Minibinder variants against an Asgard group ferredoxin-type protein

The target is a 4Fe-4S ferredoxin-type domain-containing protein from the Asgard group.

Target sequence: MRVNSENYTVTKTAKAIIVDPKLCKGCHICISVCPHGVLKKSEVVDNRGFFLPKIVDIEACKLCKLCELECPDFAISVAEIED

Starting binder: SMTMRFMRRARGASHAERERLVRDFTNAALARRGLDPEGNVTFDQAHHVLRVAFQDVLRVNPEGGGNPVLSMDELRELRRIMRARLFEIEAALQ

Every structure and outcome here reflects how a prediction model sees the interface, and none is a laboratory measurement.

1. The swaps F43Q in helix 3 and R79Y in helix 4 together rank lower than the starting design, which serves as the first reference. In that design, binder Phe43 rests against target Lys22 and Leu23, while binder Arg79 hydrogen-bonds to the target backbone at Glu68 and Ile76. The variant cannot be placed reliably on the target, so its contacts are unknown. Losing either the nonpolar ring or arginine's hydrogen bonds could be responsible.

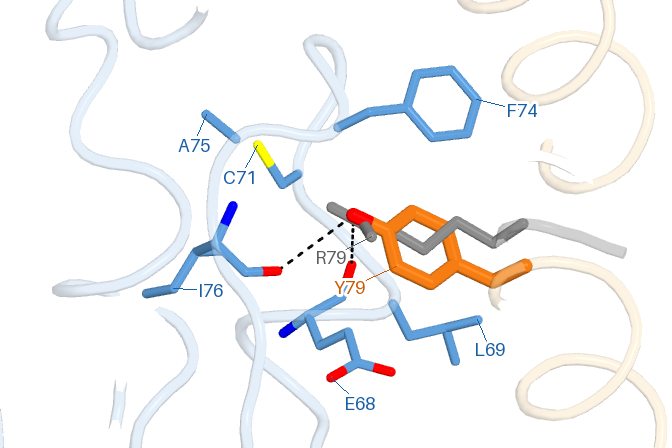
R79Y is shown with the old side chain in gray, the new one in orange and target residues, including Glu68, Leu69, Phe74 and Ile76, in blue. Dashes in these pictures mark polar contacts in a single prediction; the text counts only contacts that most of the models share.

2. With L50W and R51Y, neighbors in helix 3, computed binding goes down. Binder Leu50 only grazes target Phe74 in the reference, whereas binder Arg51 lies against target Pro72 and forms a salt bridge with Asp73. No dependable binding arrangement emerges for the variant. Added aromatic bulk and the missing positive charge are both plausible causes.

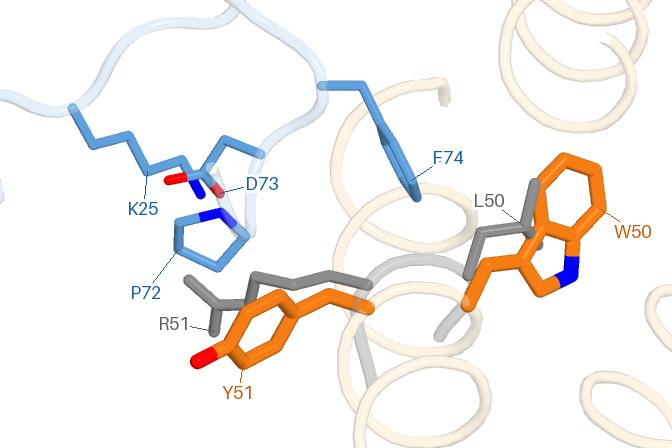
R51Y and L50W appear near target Pro72, Asp73 and Phe74, with the variant overlaid on the earlier design's pose.

3. R76L, in helix 4, ranks far higher and becomes the reference. Binder Arg76 hydrogen-bonds to the backbone of target Cys64 but also lies against Lys65, another positive residue. The leucine gives up that bond and nestles among target Lys65, Glu68 and Leu69. Elsewhere, binder Met72 reaches target Leu66, and binder Arg79 loses its bond to target Ile76. Relief of charge repulsion probably outweighs the lost hydrogen bonds.

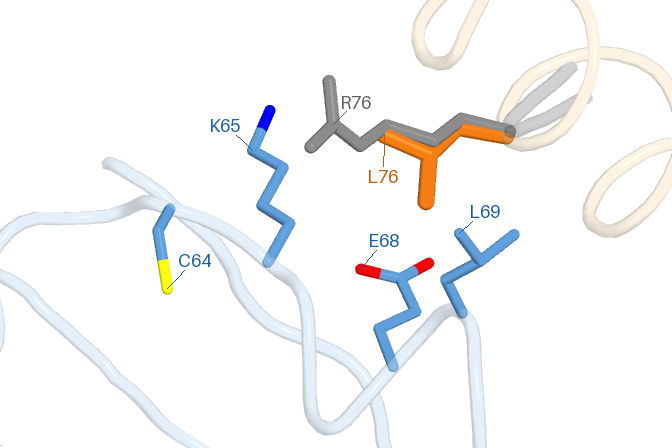
R76L is drawn with target Cys64, Lys65, Glu68 and Leu69.

4. Computed binding holds about steady with F87M in helix 4, and the swap is not kept. Methionine touches target Leu23 as the phenylalanine does, although binder Phe43 loses touch with target Lys22. An aromatic ring appears unnecessary at this position.

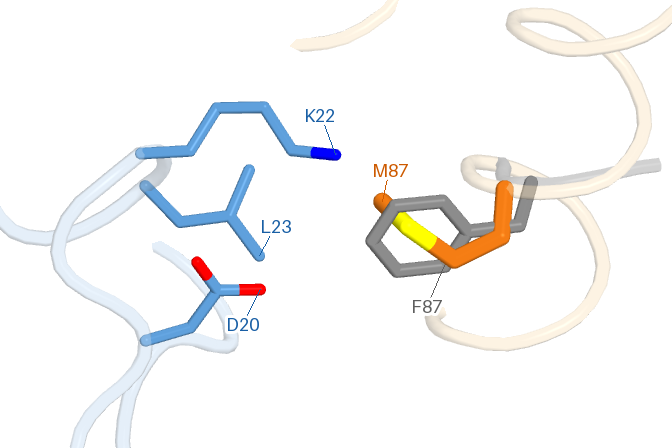
F87M is shown beside target Asp20, Lys22 and Leu23.

5. R79K is predicted to strengthen binding and joins R76L in the reference. Binder Arg79 hydrogen-bonds to the backbone of target Glu68, while the lysine bonds to the backbone at Glu68, Leu69 and Cys71 and still leans on Leu69 and Phe74. Target Leu69 also gains binder Leu75 as a partner and loses binder Phe54. Lysine's compact ammonium group probably fits the carbonyl oxygens at the end of this target helix better than arginine's broad, flat tip.

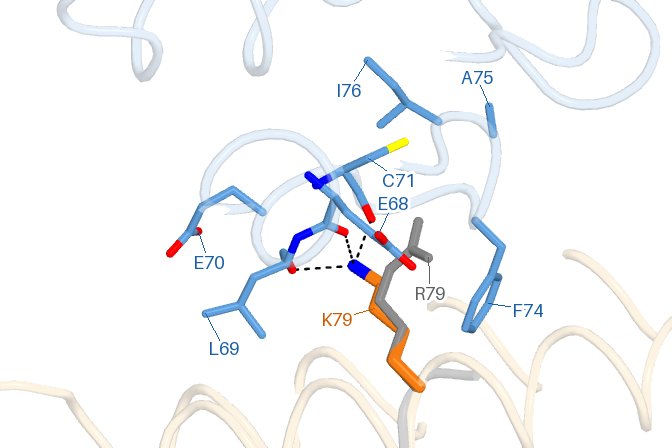
R79K appears with target residues including Glu68, Leu69, Cys71 and Phe74.

6. M82F, in helix 4, ranks about level with the reference and is set aside. Both methionine and phenylalanine meet target Phe74. Pairing aromatic rings can be favorable, but here it seems to add nothing to what a flexible nonpolar chain provides.

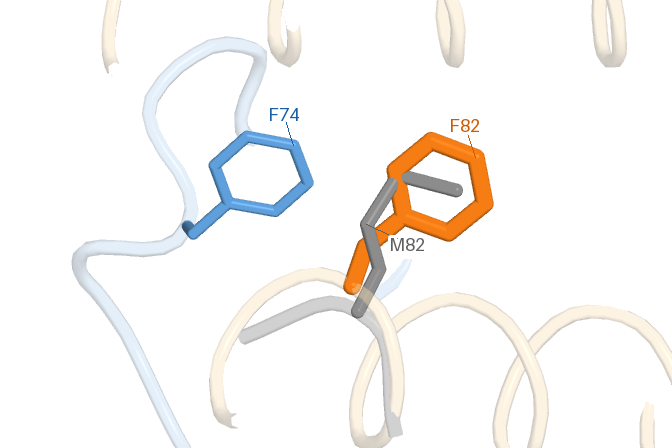
M82F is shown next to target Phe74.

7. Combining M82F with F87L leaves computed binding essentially unchanged, so the reference stands. Binder Phe82 again meets target Phe74, but Leu87 does not maintain the old contact with target Leu23. Binder Glu90 settles against target Lys22, and binder Leu58 parts from target Leu69. These changes may be minor, or they may offset one another.

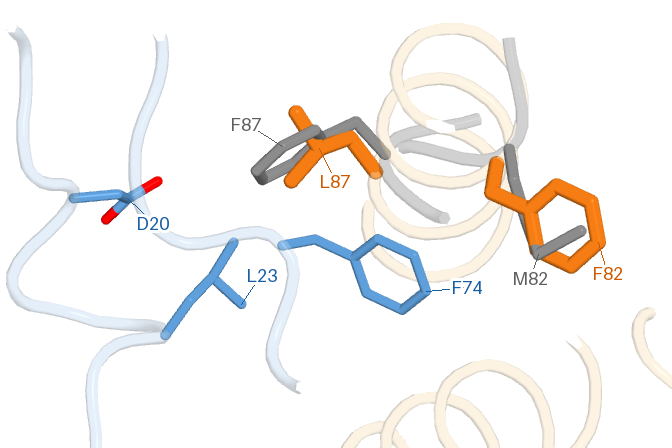
M82F and F87L are drawn with target Asp20, Leu23 and Phe74.

8. M82T makes no appreciable difference to the ranking and is not carried forward. Threonine is shorter and more polar than methionine, yet it still reaches target Phe74, and binder Gln55 picks up contact with target Pro72. Binder position 82 seems to allow some variety in shape and polarity.

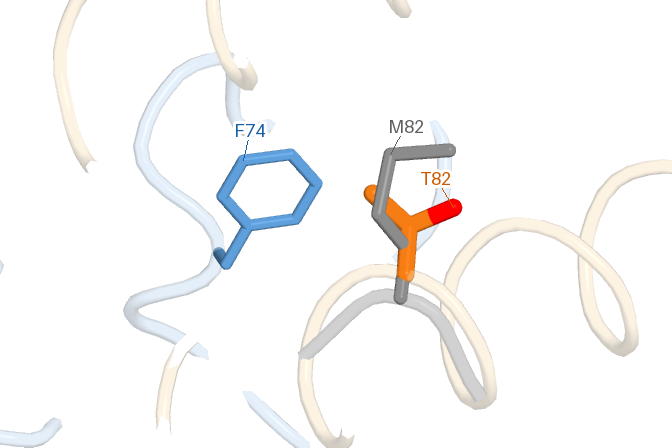
M82T appears alongside target Phe74.

9. Together, R83Q and L86A in helix 4 are predicted to weaken binding greatly. In the reference, binder Arg83 forms a salt bridge with target Asp20, lies against Phe74 and hydrogen-bonds to that residue's backbone. Binder Leu86 merely brushes target Leu23. The prediction gives the variant no trustworthy placement. Neutral glutamine cannot form the salt bridge, making R83Q the likelier cause, but the trial does not separate the swaps.

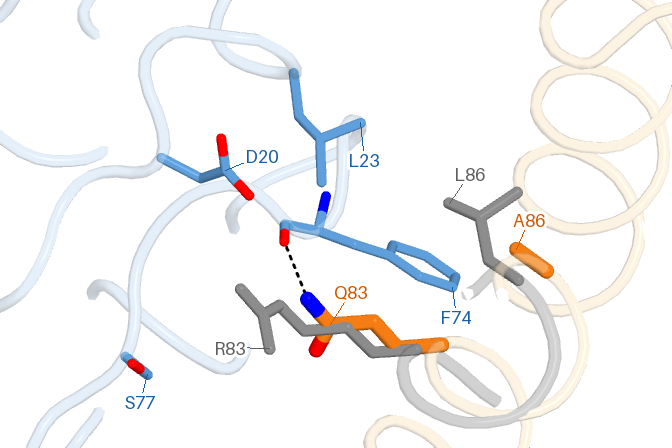
R83Q and L86A are shown with target Asp20, Leu23, Phe74 and Ser77.

10. L75W, in helix 4, ranks lower than the reference. Leucine and tryptophan both touch target Leu69, so the contacts do not explain the drop. The large, rigid ring may simply be harder to accommodate.

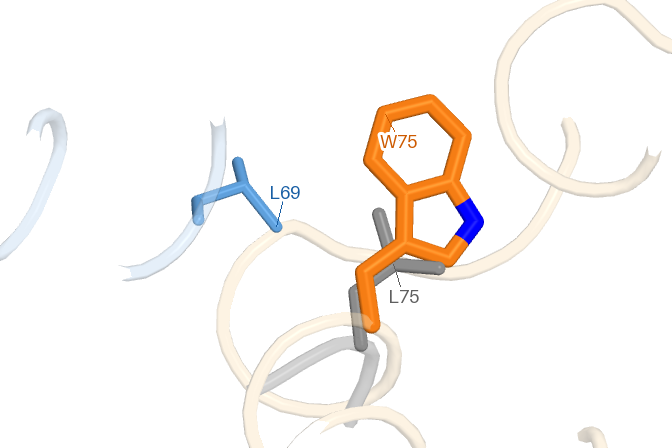
L75W is drawn beside target Leu69.

11. With L76H, computed binding stays about the same, and the reference keeps its leucine. Histidine retains contact with target Lys65 and Leu69 but not Glu68. Binder Met72 and Leu75 lose contacts along this part of the target, while binder Phe54 and Gln55 gain them at target Leu69 and Pro72, respectively. Since histidine is mostly neutral, the result supports the idea that avoiding a positive charge here matters more than having leucine itself.

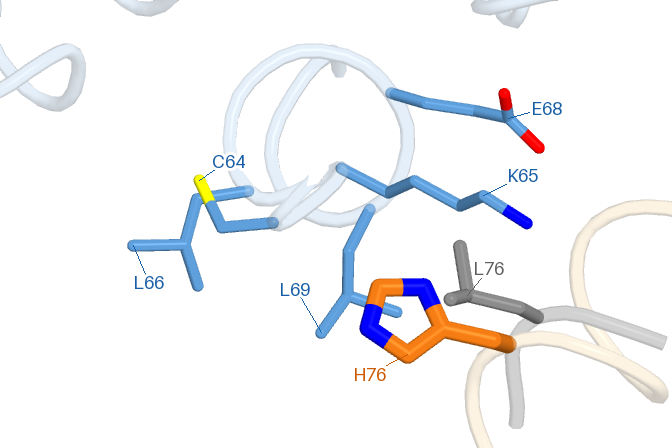
L76H appears with target residues including Lys65, Leu66, Glu68 and Leu69.

12. Computed binding goes down when M72I and M82W are made together in helix 4. Binder Met72 spreads across target Lys65, Leu66 and Leu69, whereas the shorter, branched isoleucine only skims Leu69. Binder Trp82 keeps the contact with target Phe74, but binder Leu50 loses its own, and binder Leu58 comes away from target Leu69. Reduced reach at position 72, crowding at position 82 or both could account for the result.

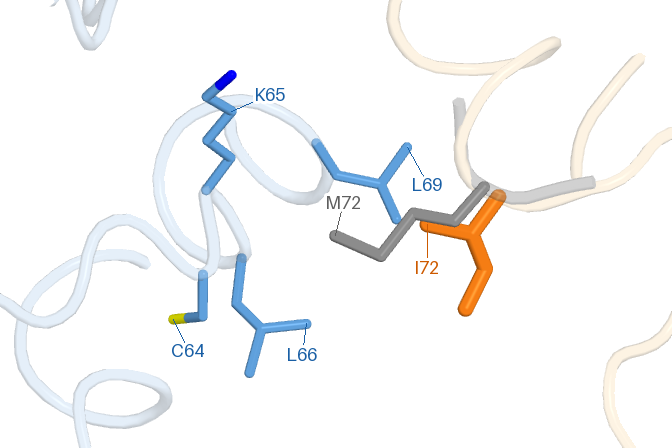
M72I is shown with target Cys64, Lys65, Leu66 and Leu69.

13. H47A, in helix 3, ranks far lower. Binder His47 sits against target Leu23 and Asp73 and hydrogen-bonds to the Asp73 backbone, while alanine makes no lasting contact with the target. Binder Phe54 also shifts from target Phe74 to Leu69. The histidine probably acts as an anchor, supplying both a close fit and a directional bond that a methyl group cannot replace.

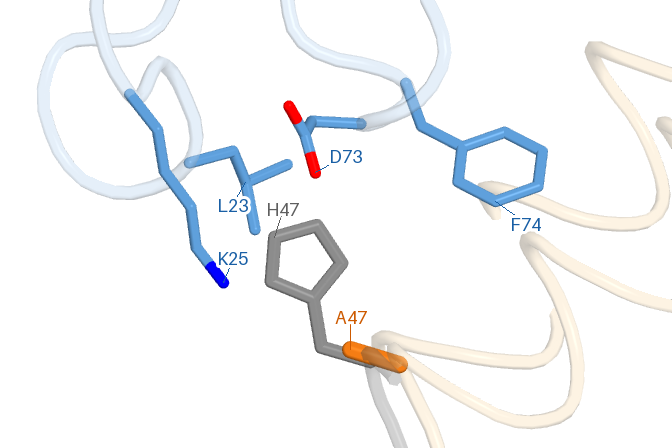
H47A is drawn with target Leu23, Lys25, Asp73 and Phe74.

14. On its own, F87L ranks roughly even with the reference and is not adopted. Binder Phe87 touches target Leu23, and the leucine finds no consistent partner on the target. Together with trials 4 and 7, this suggests that the contact contributes little.

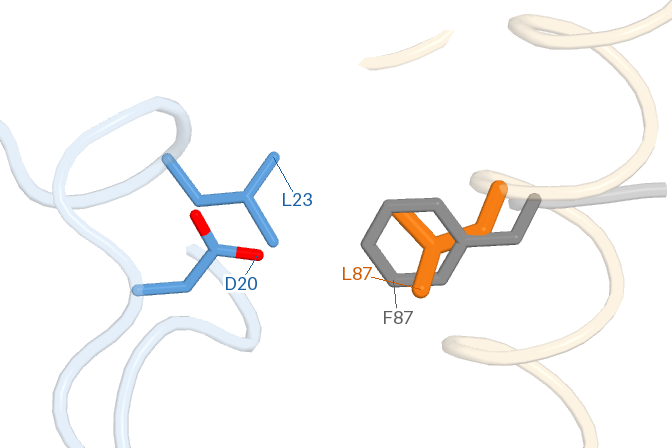
F87L appears near target Asp20 and Leu23.

15. K79L is predicted to weaken binding. Leucine fits against target Glu68, Leu69 and Phe74, but its side chain cannot make lysine's hydrogen bonds to the target backbone. Binder Arg51 gains contact with target Phe74, and binder Phe54 replaces Leu75 against target Leu69. Nonpolar contact apparently does not make up for leaving the carbonyl oxygens without their charged partner.

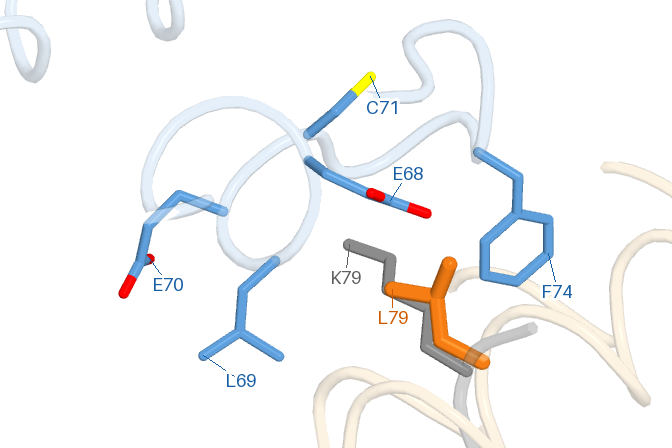
K79L is shown with target Glu68, Leu69, Glu70, Cys71 and Phe74.

16. L58M, in helix 3, leaves the ranking much as it is, and the reference is unchanged. Methionine takes over leucine's contact with target Leu69, while binder Arg51 and Gln55 add contacts with target Asp73 and Pro72, respectively. Either medium-sized nonpolar side chain seems adequate here.

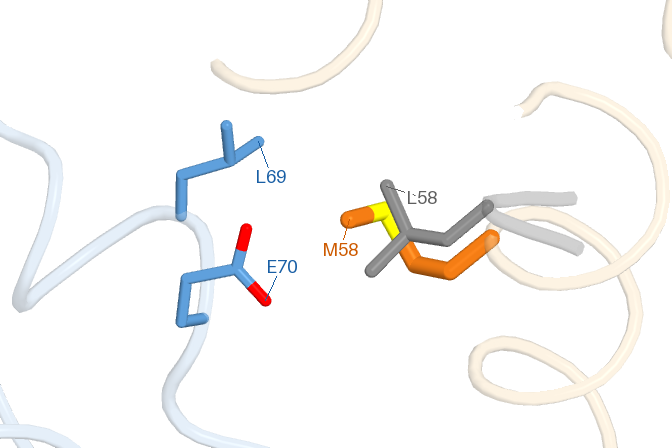
L58M is drawn beside target Leu69 and Glu70.

17. With R51F, computed binding goes down sharply. Phenylalanine preserves arginine's contact with target Pro72 but cannot form its salt bridge with Asp73. The penalty may come from losing that charge pair with nothing to compensate, from placing a bulky ring near the aspartate, or from both.

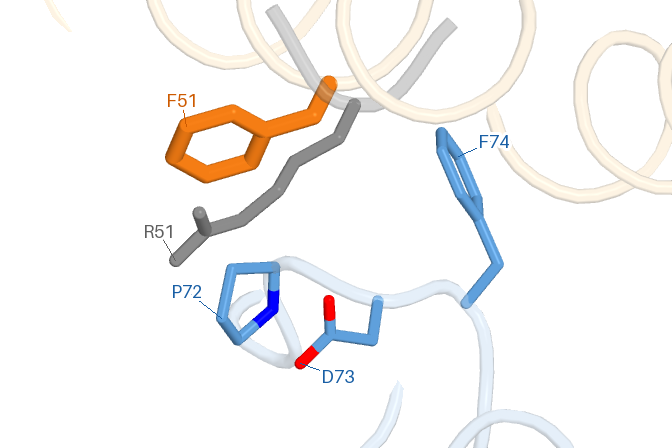
R51F appears with target Pro72, Asp73 and Phe74.

18. R51G and P62R, both in helix 3, together rank higher and are carried forward. Binder Gly51 gives up the salt bridge with target Asp73 and only faintly touches Pro72 and Phe74. Binder Pro62 has no stable target partner, but Arg62 forms a salt bridge with target Glu70. Binder Phe54 moves from target Phe74 to Leu69, and binder Gln55 meets target Pro72. The new charge pair may compensate for the old one, and glycine avoids the bulk introduced in trials 2 and 17. Neither swap is tested alone, so the gain belongs to the pair.

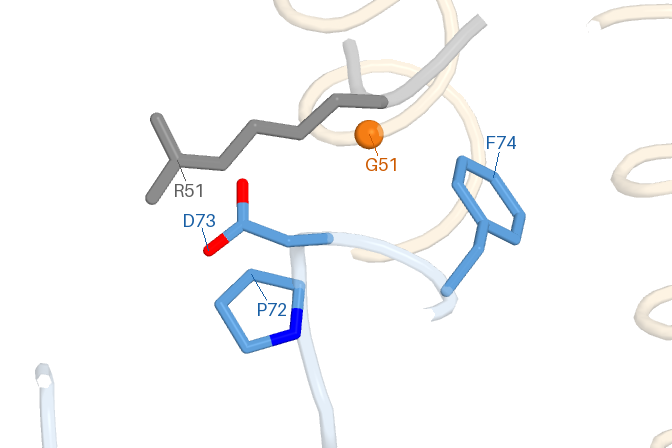
R51G is shown with target Pro72, Asp73 and Phe74.

The best design overall carries R51G, P62R, R76L and R79K. It ranks far higher than the start, and its interface is predicted with confidence.

Final binder: SMTMRFMRRARGASHAERERLVRDFTNAALARRGLDPEGNVTFDQAHHVLGVAFQDVLRVNREGGGNPVLSMDELLELKRIMRARLFEIEAALQ

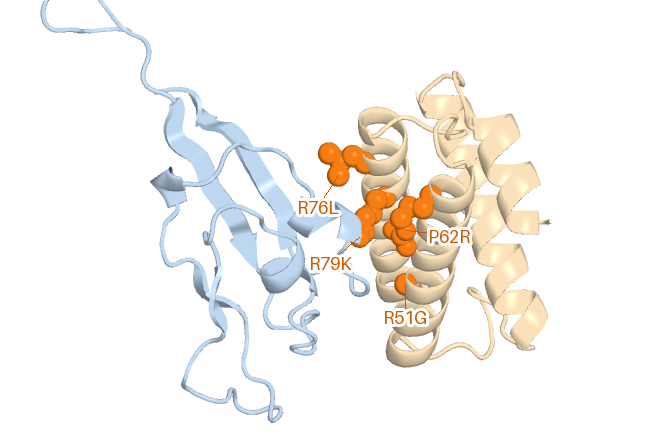
The whole final complex is shown with the target in pale blue, the binder in pale orange and the side chains that differ from the start as orange spheres.

Against this target, the predictions favor a binder that hydrogen-bonds to the backbone between target Glu68 and Phe74 while covering the nonpolar side chains of target Leu23, Leu69 and Phe74. The best-supported anchors are histidine at binder position 47, facing target Asp73, and lysine at position 79, facing the backbone of target Glu68, Leu69 and Cys71. Binder Arg83, paired with target Asp20, and Arg62, paired with target Glu70, also look valuable, though the evidence for each comes from combined swaps.

Around target Lys65 and Leu69, the predictions favor a largely uncharged residue such as leucine or histidine at binder position 76, with medium-sized nonpolar residues at 58, 72 and 75. Binder positions 82 and 87 are more forgiving, accepting methionine, phenylalanine or threonine at the former and phenylalanine, methionine or leucine at the latter. The predictions disfavor alanine at 47, phenylalanine at 51, tryptophan at 75, arginine at 76 and leucine at 79. Arginine at 51 can give way to glycine, but that is shown only with binder Arg62 present.